Nanobody binding to ribosomal protein bS6

The target was bS6, a protein of the small ribosomal subunit of Methylibium petroleiphilum. The site was a mostly helical surface where small and hydrophobic residues lie among charged and polar ones.

Target sequence: MRHYEIVLLIHPDQSEQVPAMLERYKGLVTAAGGKVHRVEDWGRRQLAYLINKLAKAHYLCLNIECSKETLLELETGFKFNDAVLRHLTVVKSKAETAPSIMMKAVEREESRKAPQPQEAAA

Starting nanobody: EVQLVESGGGLVQPGGSLRLSCVGSGRTDRISSTGWYRQAPGQEPEFLARIFYTGSAIYADSVKGRFTISRDLAKSTVYLQMDYLKPEDTAVYYCNAVVLPNFDQAWGQGTQVTVSS

This is the structural model for those sequences.
Amino acid sequence: MRHYEIVLLIHPDQSEQVPAMLERYKGLVTAAGGKVHRVEDWGRRQLAYLINKLAKAHYLCLNIECSKETLLELETGFKFNDAVLRHLTVVKSKAETAPSIMMKAVEREESRKAPQPQEAAA
Amino acid sequence: EVQLVESGGGLVQPGGSLRLSCVGSGRTDRISSTGWYRQAPGQEPEFLARIFYTGSAIYADSVKGRFTISRDLAKSTVYLQMDYLKPEDTAVYYCNAVVLPNFDQAWGQGTQVTVSS
């Protein structure tokens, strides 16, 4: 068993399917005795360059603990799923459970969009 | 569609051996991996072993060294060889396949294994 971080770039038109996709990936990991330590949804974000003529993708970040065989099975599924534009897998030394730097940035963006109450003093 | 049928369960004495079979039919060309689980009454299901299309296998720590998963591709069959059986191995044993591209899971009906004097 090793720790992995997987960043997935999902076709932006498939954002509604993300919850179902996540349940399938989590199910695959846990069914083989693995663990899912963190799941982050970074939302639709601008790409630094076009992928399949798309300027945006829906970003997901999974931190899992599984065998190399389970990882290969996941990655095979990513390659055959047209909704998955790209994936990046990085080996980690430990379970990641705290919010990532990217997730903190996403949370700050969501806070700026929230309606502001009228302040009594400037 | 993938269907799985288990066989080979039965009554065996402690220290004995059994070999379970899981025969696949239908779209077996789409199977990514096949695994074995067991469930005793009043217990949670327990993962035992899984063999991947590559031929590699993984095992739960509880059965390493006693159980061996293998396959015969020509017969679309996956085996679980169980050696040095203990009363604690008494359970219904199920096989499971992960089917591409969507990771759908197929389950067999189960086969009873009873380890008793």

None of these nanobodies was made or assayed; all structures and binding effects are predictions. Residues are numbered sequentially along each chain, not by an antibody scheme. Each variant was built on and compared with the parent, the best design up to that point.

1. Tyrosine in place of Ser33 (CDR1), with glutamate in place of Ala57 (CDR2), gave much lower predicted affinity. Ser33 had hydrogen-bonded to target Glu73 through both backbone and side chain, while Ala57 only grazed target Glu69. The variant could not be placed reliably. Crowding by the ring in these surroundings, or repulsion between the new glutamate and target Glu69, may have contributed.

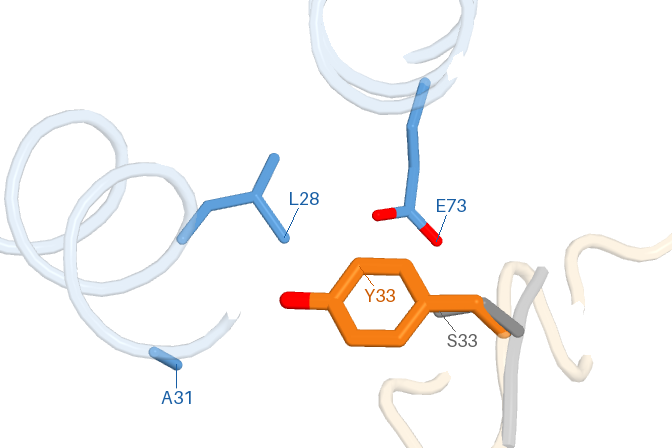
Tyrosine (orange) in place of Ser33 (gray), overlaid on the parent's pose, with target Leu28, Ala31 and Glu73 (blue). The close-ups each come from a single predicted structure, whose polar contacts are dashed; a bond that most other predictions lack is treated as absent in the text.

2. Asparagine in place of Val98 (CDR3) was predicted to be beneficial. Valine had rested against target Leu28 and Glu73, whereas asparagine hydrogen-bonded to that glutamate, and binder Tyr53 gained packing against target Thr76. An amide probably suited the neighboring carboxylate better than valine's methyl groups did. This variant became the parent.

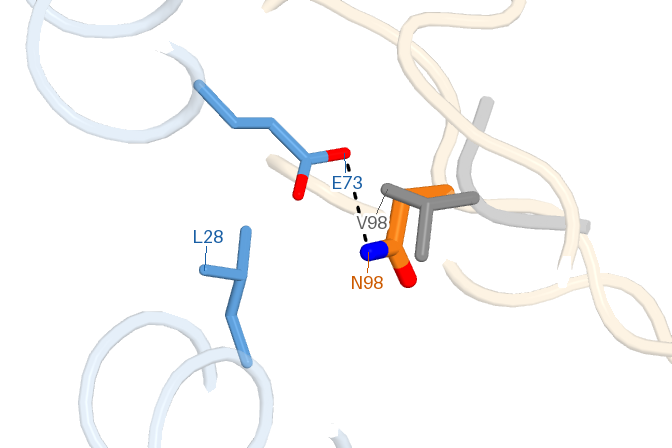
Asparagine in place of Val98, with target Leu28 and Glu73.

3. With arginine in place of Tyr53 (CDR2) and isoleucine in place of Asn98, predicted affinity was lower. Tyr53 had packed against and hydrogen-bonded to target Thr76, but arginine found no lasting partner. Isoleucine touched target Leu28 and gave up the bond to Glu73, and binder Phe52 lost its packing with target Thr70. Either edit could account for the decline.

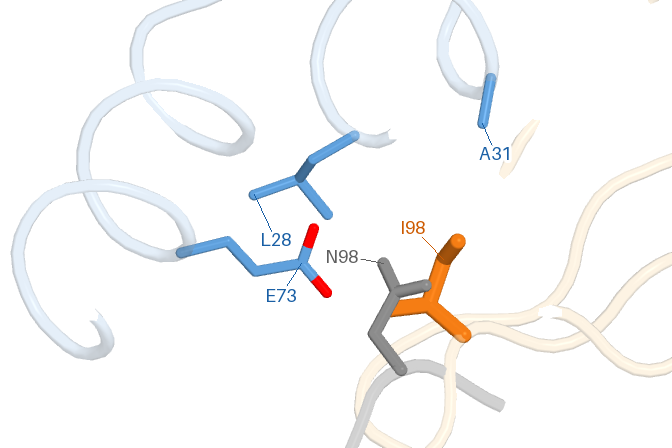
Isoleucine in place of Asn98, with target Leu28, Ala31 and Glu73.

4. Glycine in place of Ser32 (CDR1) was predicted to be deleterious. Serine had hydrogen-bonded to and rested against target Glu73, which glycine scarcely reached. Binder Asn98 gained packing with target Leu28 and Glu73, while binder Leu100 lost it with target Phe80. The missing hydroxyl, and perhaps a more flexible loop, likely outweighed the gains.

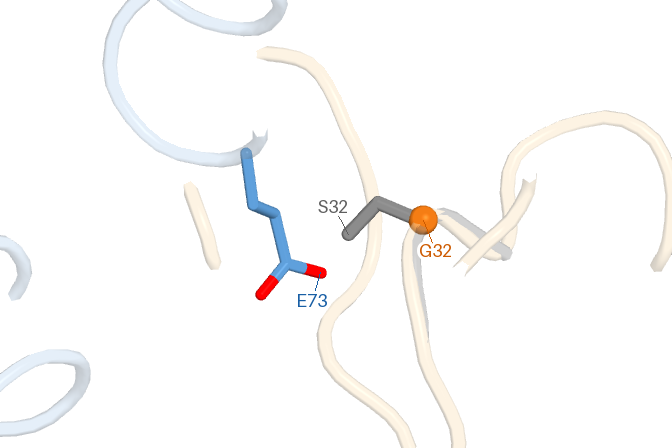
Glycine in place of Ser32, with target Glu73.

5. Predicted affinity was higher with leucine in place of Arg50 (CDR2) and phenylalanine in place of Leu100 (CDR3). Position 50 only brushed target Ala32, before and after. Phe100 kept leucine's contacts with target Thr76 and Phe80 and added Gly77, where the lack of a side chain leaves room for a ring against the helix. Binder Asn98 traded its bond to target Glu73 for packing against Leu28. The contributions of the two edits could not be separated, and both were carried forward.

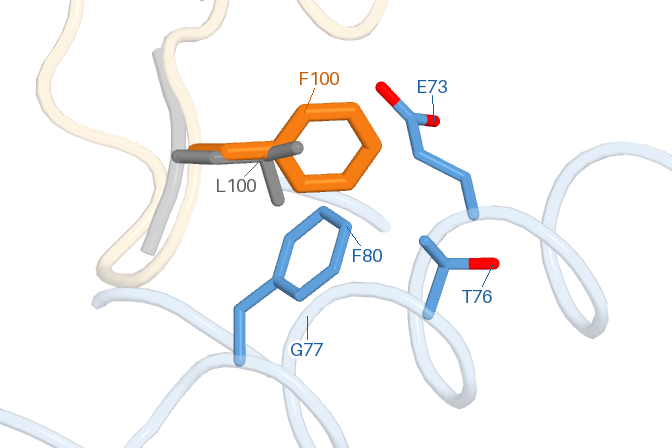
Phenylalanine in place of Leu100, with target Glu73, Thr76, Gly77 and Phe80.

6. Serine in place of Phe100 and phenylalanine in place of Pro101, both in CDR3, were together predicted to be strongly deleterious. In the parent, these positions covered target Thr76, Gly77, Phe80 and Asn81. No dependable binding mode emerged for the variant. Serine offers little nonpolar surface, and removing proline may have loosened the loop.

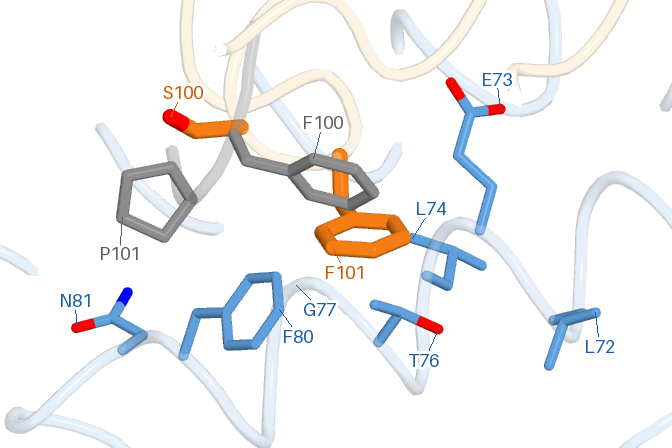
Serine in place of Phe100 and phenylalanine in place of Pro101, overlaid on the parent's pose near target Thr76, Gly77, Phe80 and Asn81.

7. Tyrosine in place of Phe52 (CDR2) lowered predicted affinity. The ring still lay against target Glu69, Thr70 and Glu73, and its hydroxyl added a hydrogen bond to Thr70, so the contacts do not explain the result. Stripping water from the hydroxyl may have cost more than the bond returned.

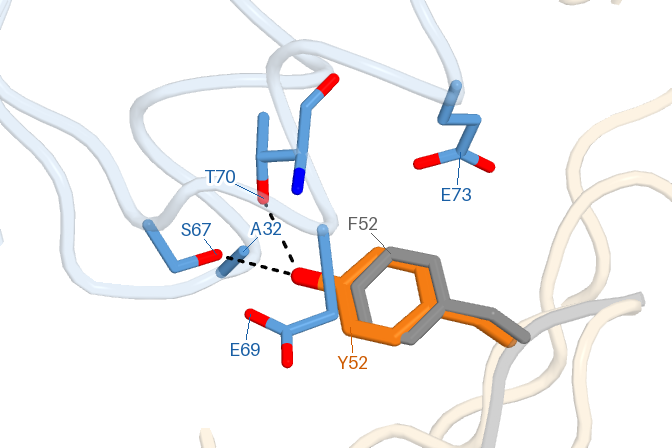
Tyrosine in place of Phe52, with target Glu69, Thr70 and Glu73.

8. Serines in place of both Leu50 and Tyr53 gave much lower predicted affinity. Neither held a contact, so the light touch on target Ala32 disappeared along with the bond and packing at Thr76. Binder Phe47, in the framework, gained contact with target Gly33, while binder Pro101 lost target Asn81. Together with variant 3, this suggests that Tyr53 mattered, although it was never changed alone.

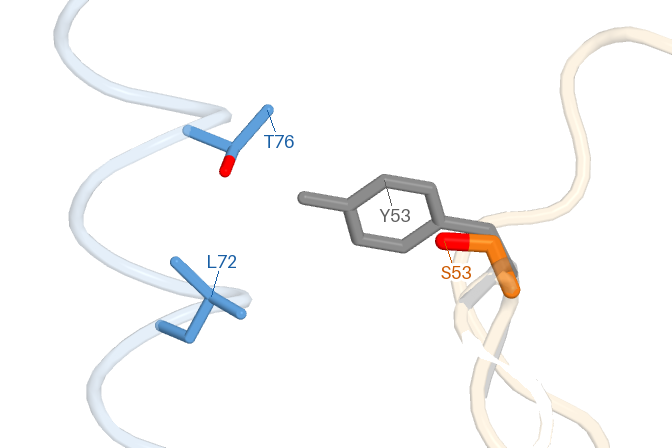
Serine in place of Tyr53, with target Leu72 and Thr76.

9. Tyrosines in place of both Ser33 and Phe52 were predicted to be strongly deleterious. Ser33 had bonded to target Glu73, and Phe52 had lain across target Glu69, Thr70 and Glu73. The variant's position on the target was uncertain. Tyr52 alone had been unfavorable, and the larger drop suggests that Tyr33 fitted poorly in this combination.

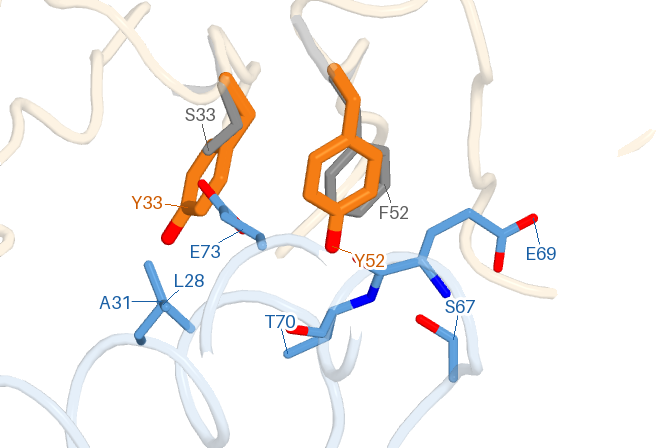
Tyrosines in place of Ser33 and Phe52, overlaid on the parent's pose near target Leu28, Glu69, Thr70 and Glu73.

10. Tyrosine in place of Ser33, with phenylalanine in place of Asn98, gave higher predicted affinity. Tyr33 gave up serine's bonds to target Glu73 but packed against Leu28, Ala31, Ala32 and Glu73, and hydrogen-bonded to Thr70 and the Leu28 backbone. Phe98 extended asparagine's contact with target Leu28 to Gly27 and Ala31, small residues that let a ring come close. Nearby, binder Leu50 and Phe52 settled against target Ala32, and binder Tyr53 gained a backbone hydrogen bond to target Glu73. Framework Tyr37 lost its bond to the target's Ala31 backbone, and binder Ser32 and Phe52 lost packing with target Glu73 and Thr70, respectively. Since Tyr33 had appeared in two unfavorable pairs, its value probably depended on its neighbors. Both edits passed into the parent.

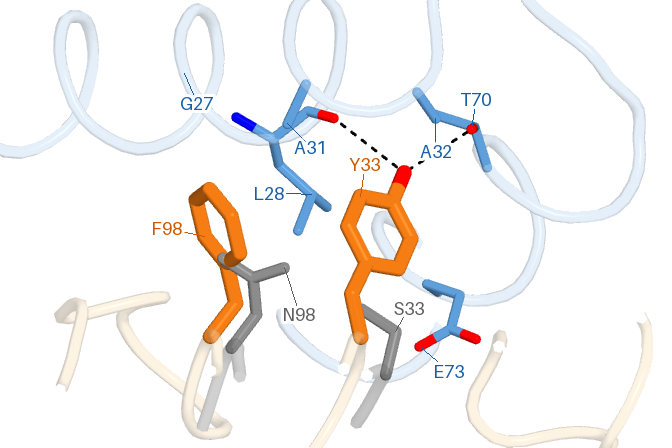
Tyrosine in place of Ser33 and phenylalanine in place of Asn98, with target Gly27, Leu28, Ala31, Ala32, Thr70 and Glu73.

11. Arginine in place of Leu50 made predicted affinity much lower. Leucine had been packed against target Ala32, and with arginine no reliable complex was found. The starting design had accommodated Arg50, so the rearranged interface had perhaps lost the room for a long, charged side chain.

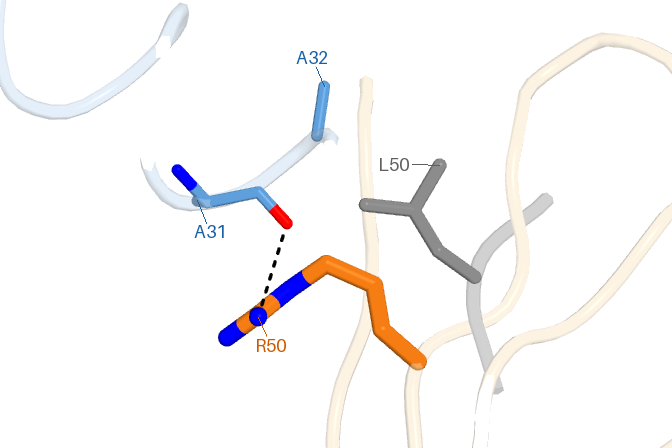
Arginine in place of Leu50, with target Ala31 and Ala32.

12. Serine in place of Asp29 (CDR1), combined with arginine in place of Leu50, was predicted to be strongly deleterious. Asp29 had no persistent partner, whereas Leu50 met target Ala32. The binding mode was again unresolved. Arg50 was the likely cause, having done the same alone.

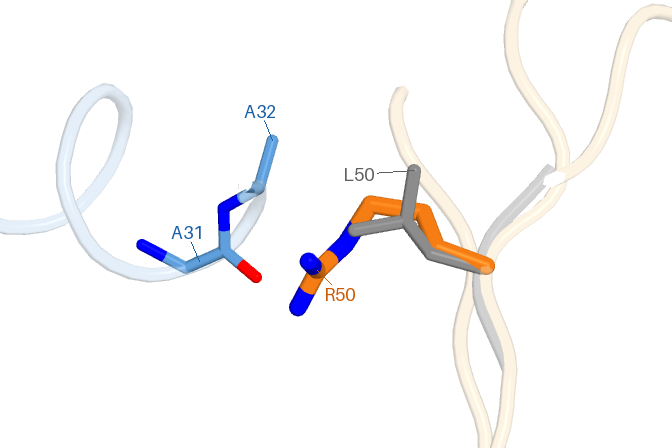
Arginine in place of Leu50, overlaid on the parent's pose near target Ala31 and Ala32.

13. Predicted affinity was much lower with glutamate in place of Phe52 and phenylalanine in place of Asn102 (CDR3). Phe52 had contacted target Ala32, Glu69 and Glu73, and Asn102 had hydrogen-bonded to target Asn81. The new contacts could not be established. A carboxylate would plausibly be repelled by the two target glutamates, and a phenyl ring cannot replace an amide's hydrogen bond.

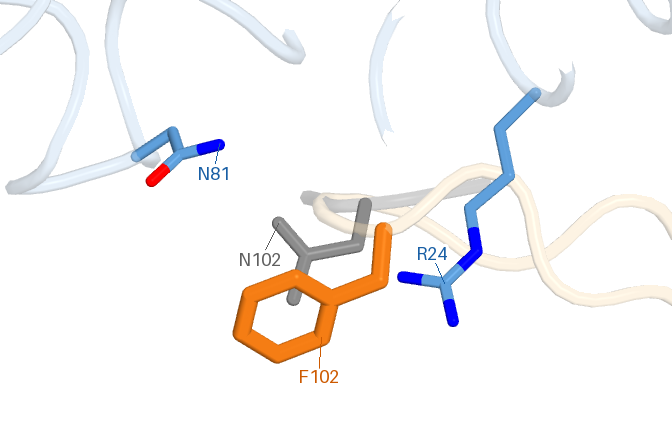
Phenylalanine in place of Asn102, overlaid on the parent's pose near target Arg24 and Asn81.

14. Histidine in place of Ser32, with glutamine in place of Asp104 (CDR3), was predicted to be strongly deleterious. Ser32 had hydrogen-bonded to target Glu73, and Asp104 had formed a salt bridge with target Arg24. The variant had no well-defined placement. Histidine may have been too bulky, and neutral glutamine cannot form a salt bridge, so either edit could be responsible.

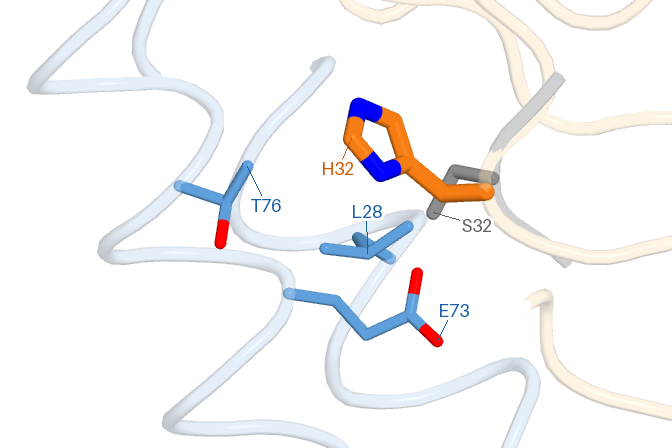
Histidine in place of Ser32, overlaid on the parent's pose near target Leu28, Glu73 and Thr76.

15. Serine in place of Asp29, on its own, was predicted to be about neutral. Neither residue engaged the target consistently, which supports attributing the drop in variant 12 to Arg50. The edit was not kept.

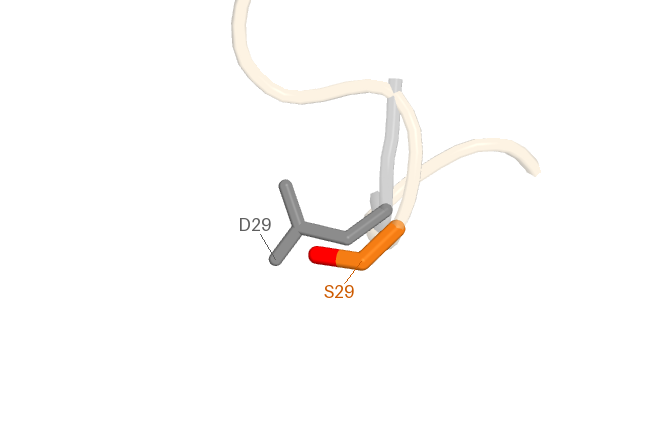
Serine in place of Asp29, with no target residue near enough to draw.

16. Phenylalanine in place of Tyr33 gave much lower predicted affinity. The ring lay against target Leu28, Ala32, Thr70 and Glu73, but the Ala31 contact and the hydrogen bonds to Thr70 and the Leu28 backbone were gone. Because only the hydroxyl was removed, its bridge between these two helical stretches was probably central to the fit.

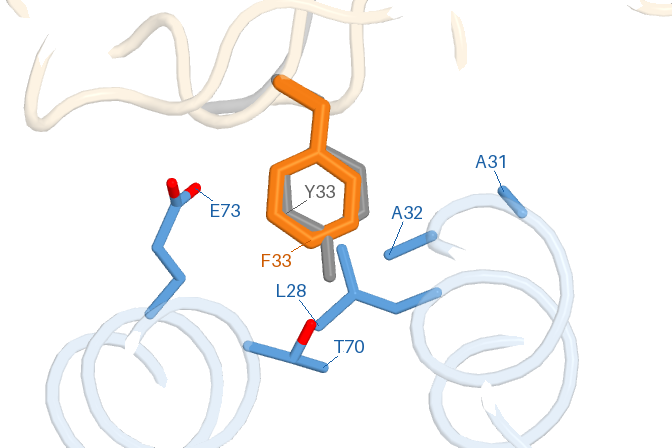
Phenylalanine in place of Tyr33, with target Leu28, Ala31, Ala32, Thr70 and Glu73.

The best design was variant 10, with a confidently modelled interface and much higher predicted affinity than the start. It carried tyrosine in place of Ser33, leucine in place of Arg50, and phenylalanines in place of Val98 and Leu100.

Final nanobody: EVQLVESGGGLVQPGGSLRLSCVGSGRTDRISYTGWYRQAPGQEPEFLALIFYTGSAIYADSVKGRFTISRDLAKSTVYLQMDYLKPEDTAVYYCNAFVFPNFDQAWGQGTQVTVSS

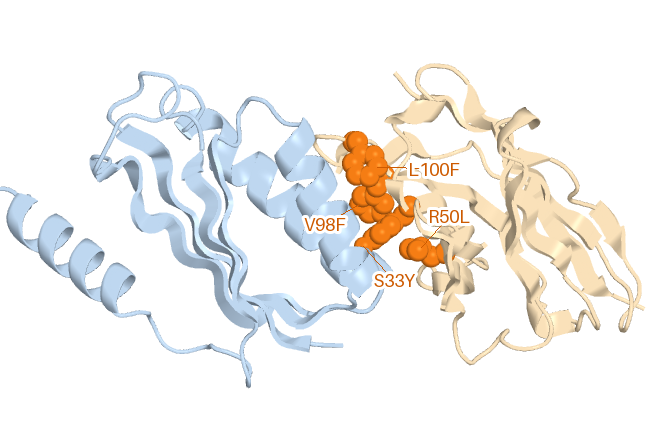
The final complex, with the target pale blue, the binder pale orange and side chains that differ from the start as orange spheres.

Overall, the predictions favored aromatic rings laid over the target's small and hydrophobic helical residues. Binder Phe98 covered target Gly27, Leu28 and Ala31, while binder Phe100, Pro101 and the never-edited Phe103 gathered around target Gly77. Alongside Phe98, position 33 called for tyrosine, with its hydroxyl bonded to the target. Position 52 did better with phenylalanine than with tyrosine, and position 50 with leucine than with arginine.

The favored design also held polar contacts from binder Ser32 and Tyr53 to target Glu73, from binder Asn102 to target Asn81, and from binder Asp104 to target Arg24, although of these only Ser32 was edited alone. The predictions argued against removing the hydroxyl of Ser32 or Tyr33 and against returning arginine to position 50. Less directly, through paired edits, they disfavored acidic side chains near target Glu69, replacing Tyr53, and disrupting the binder's Phe100–Pro101 segment.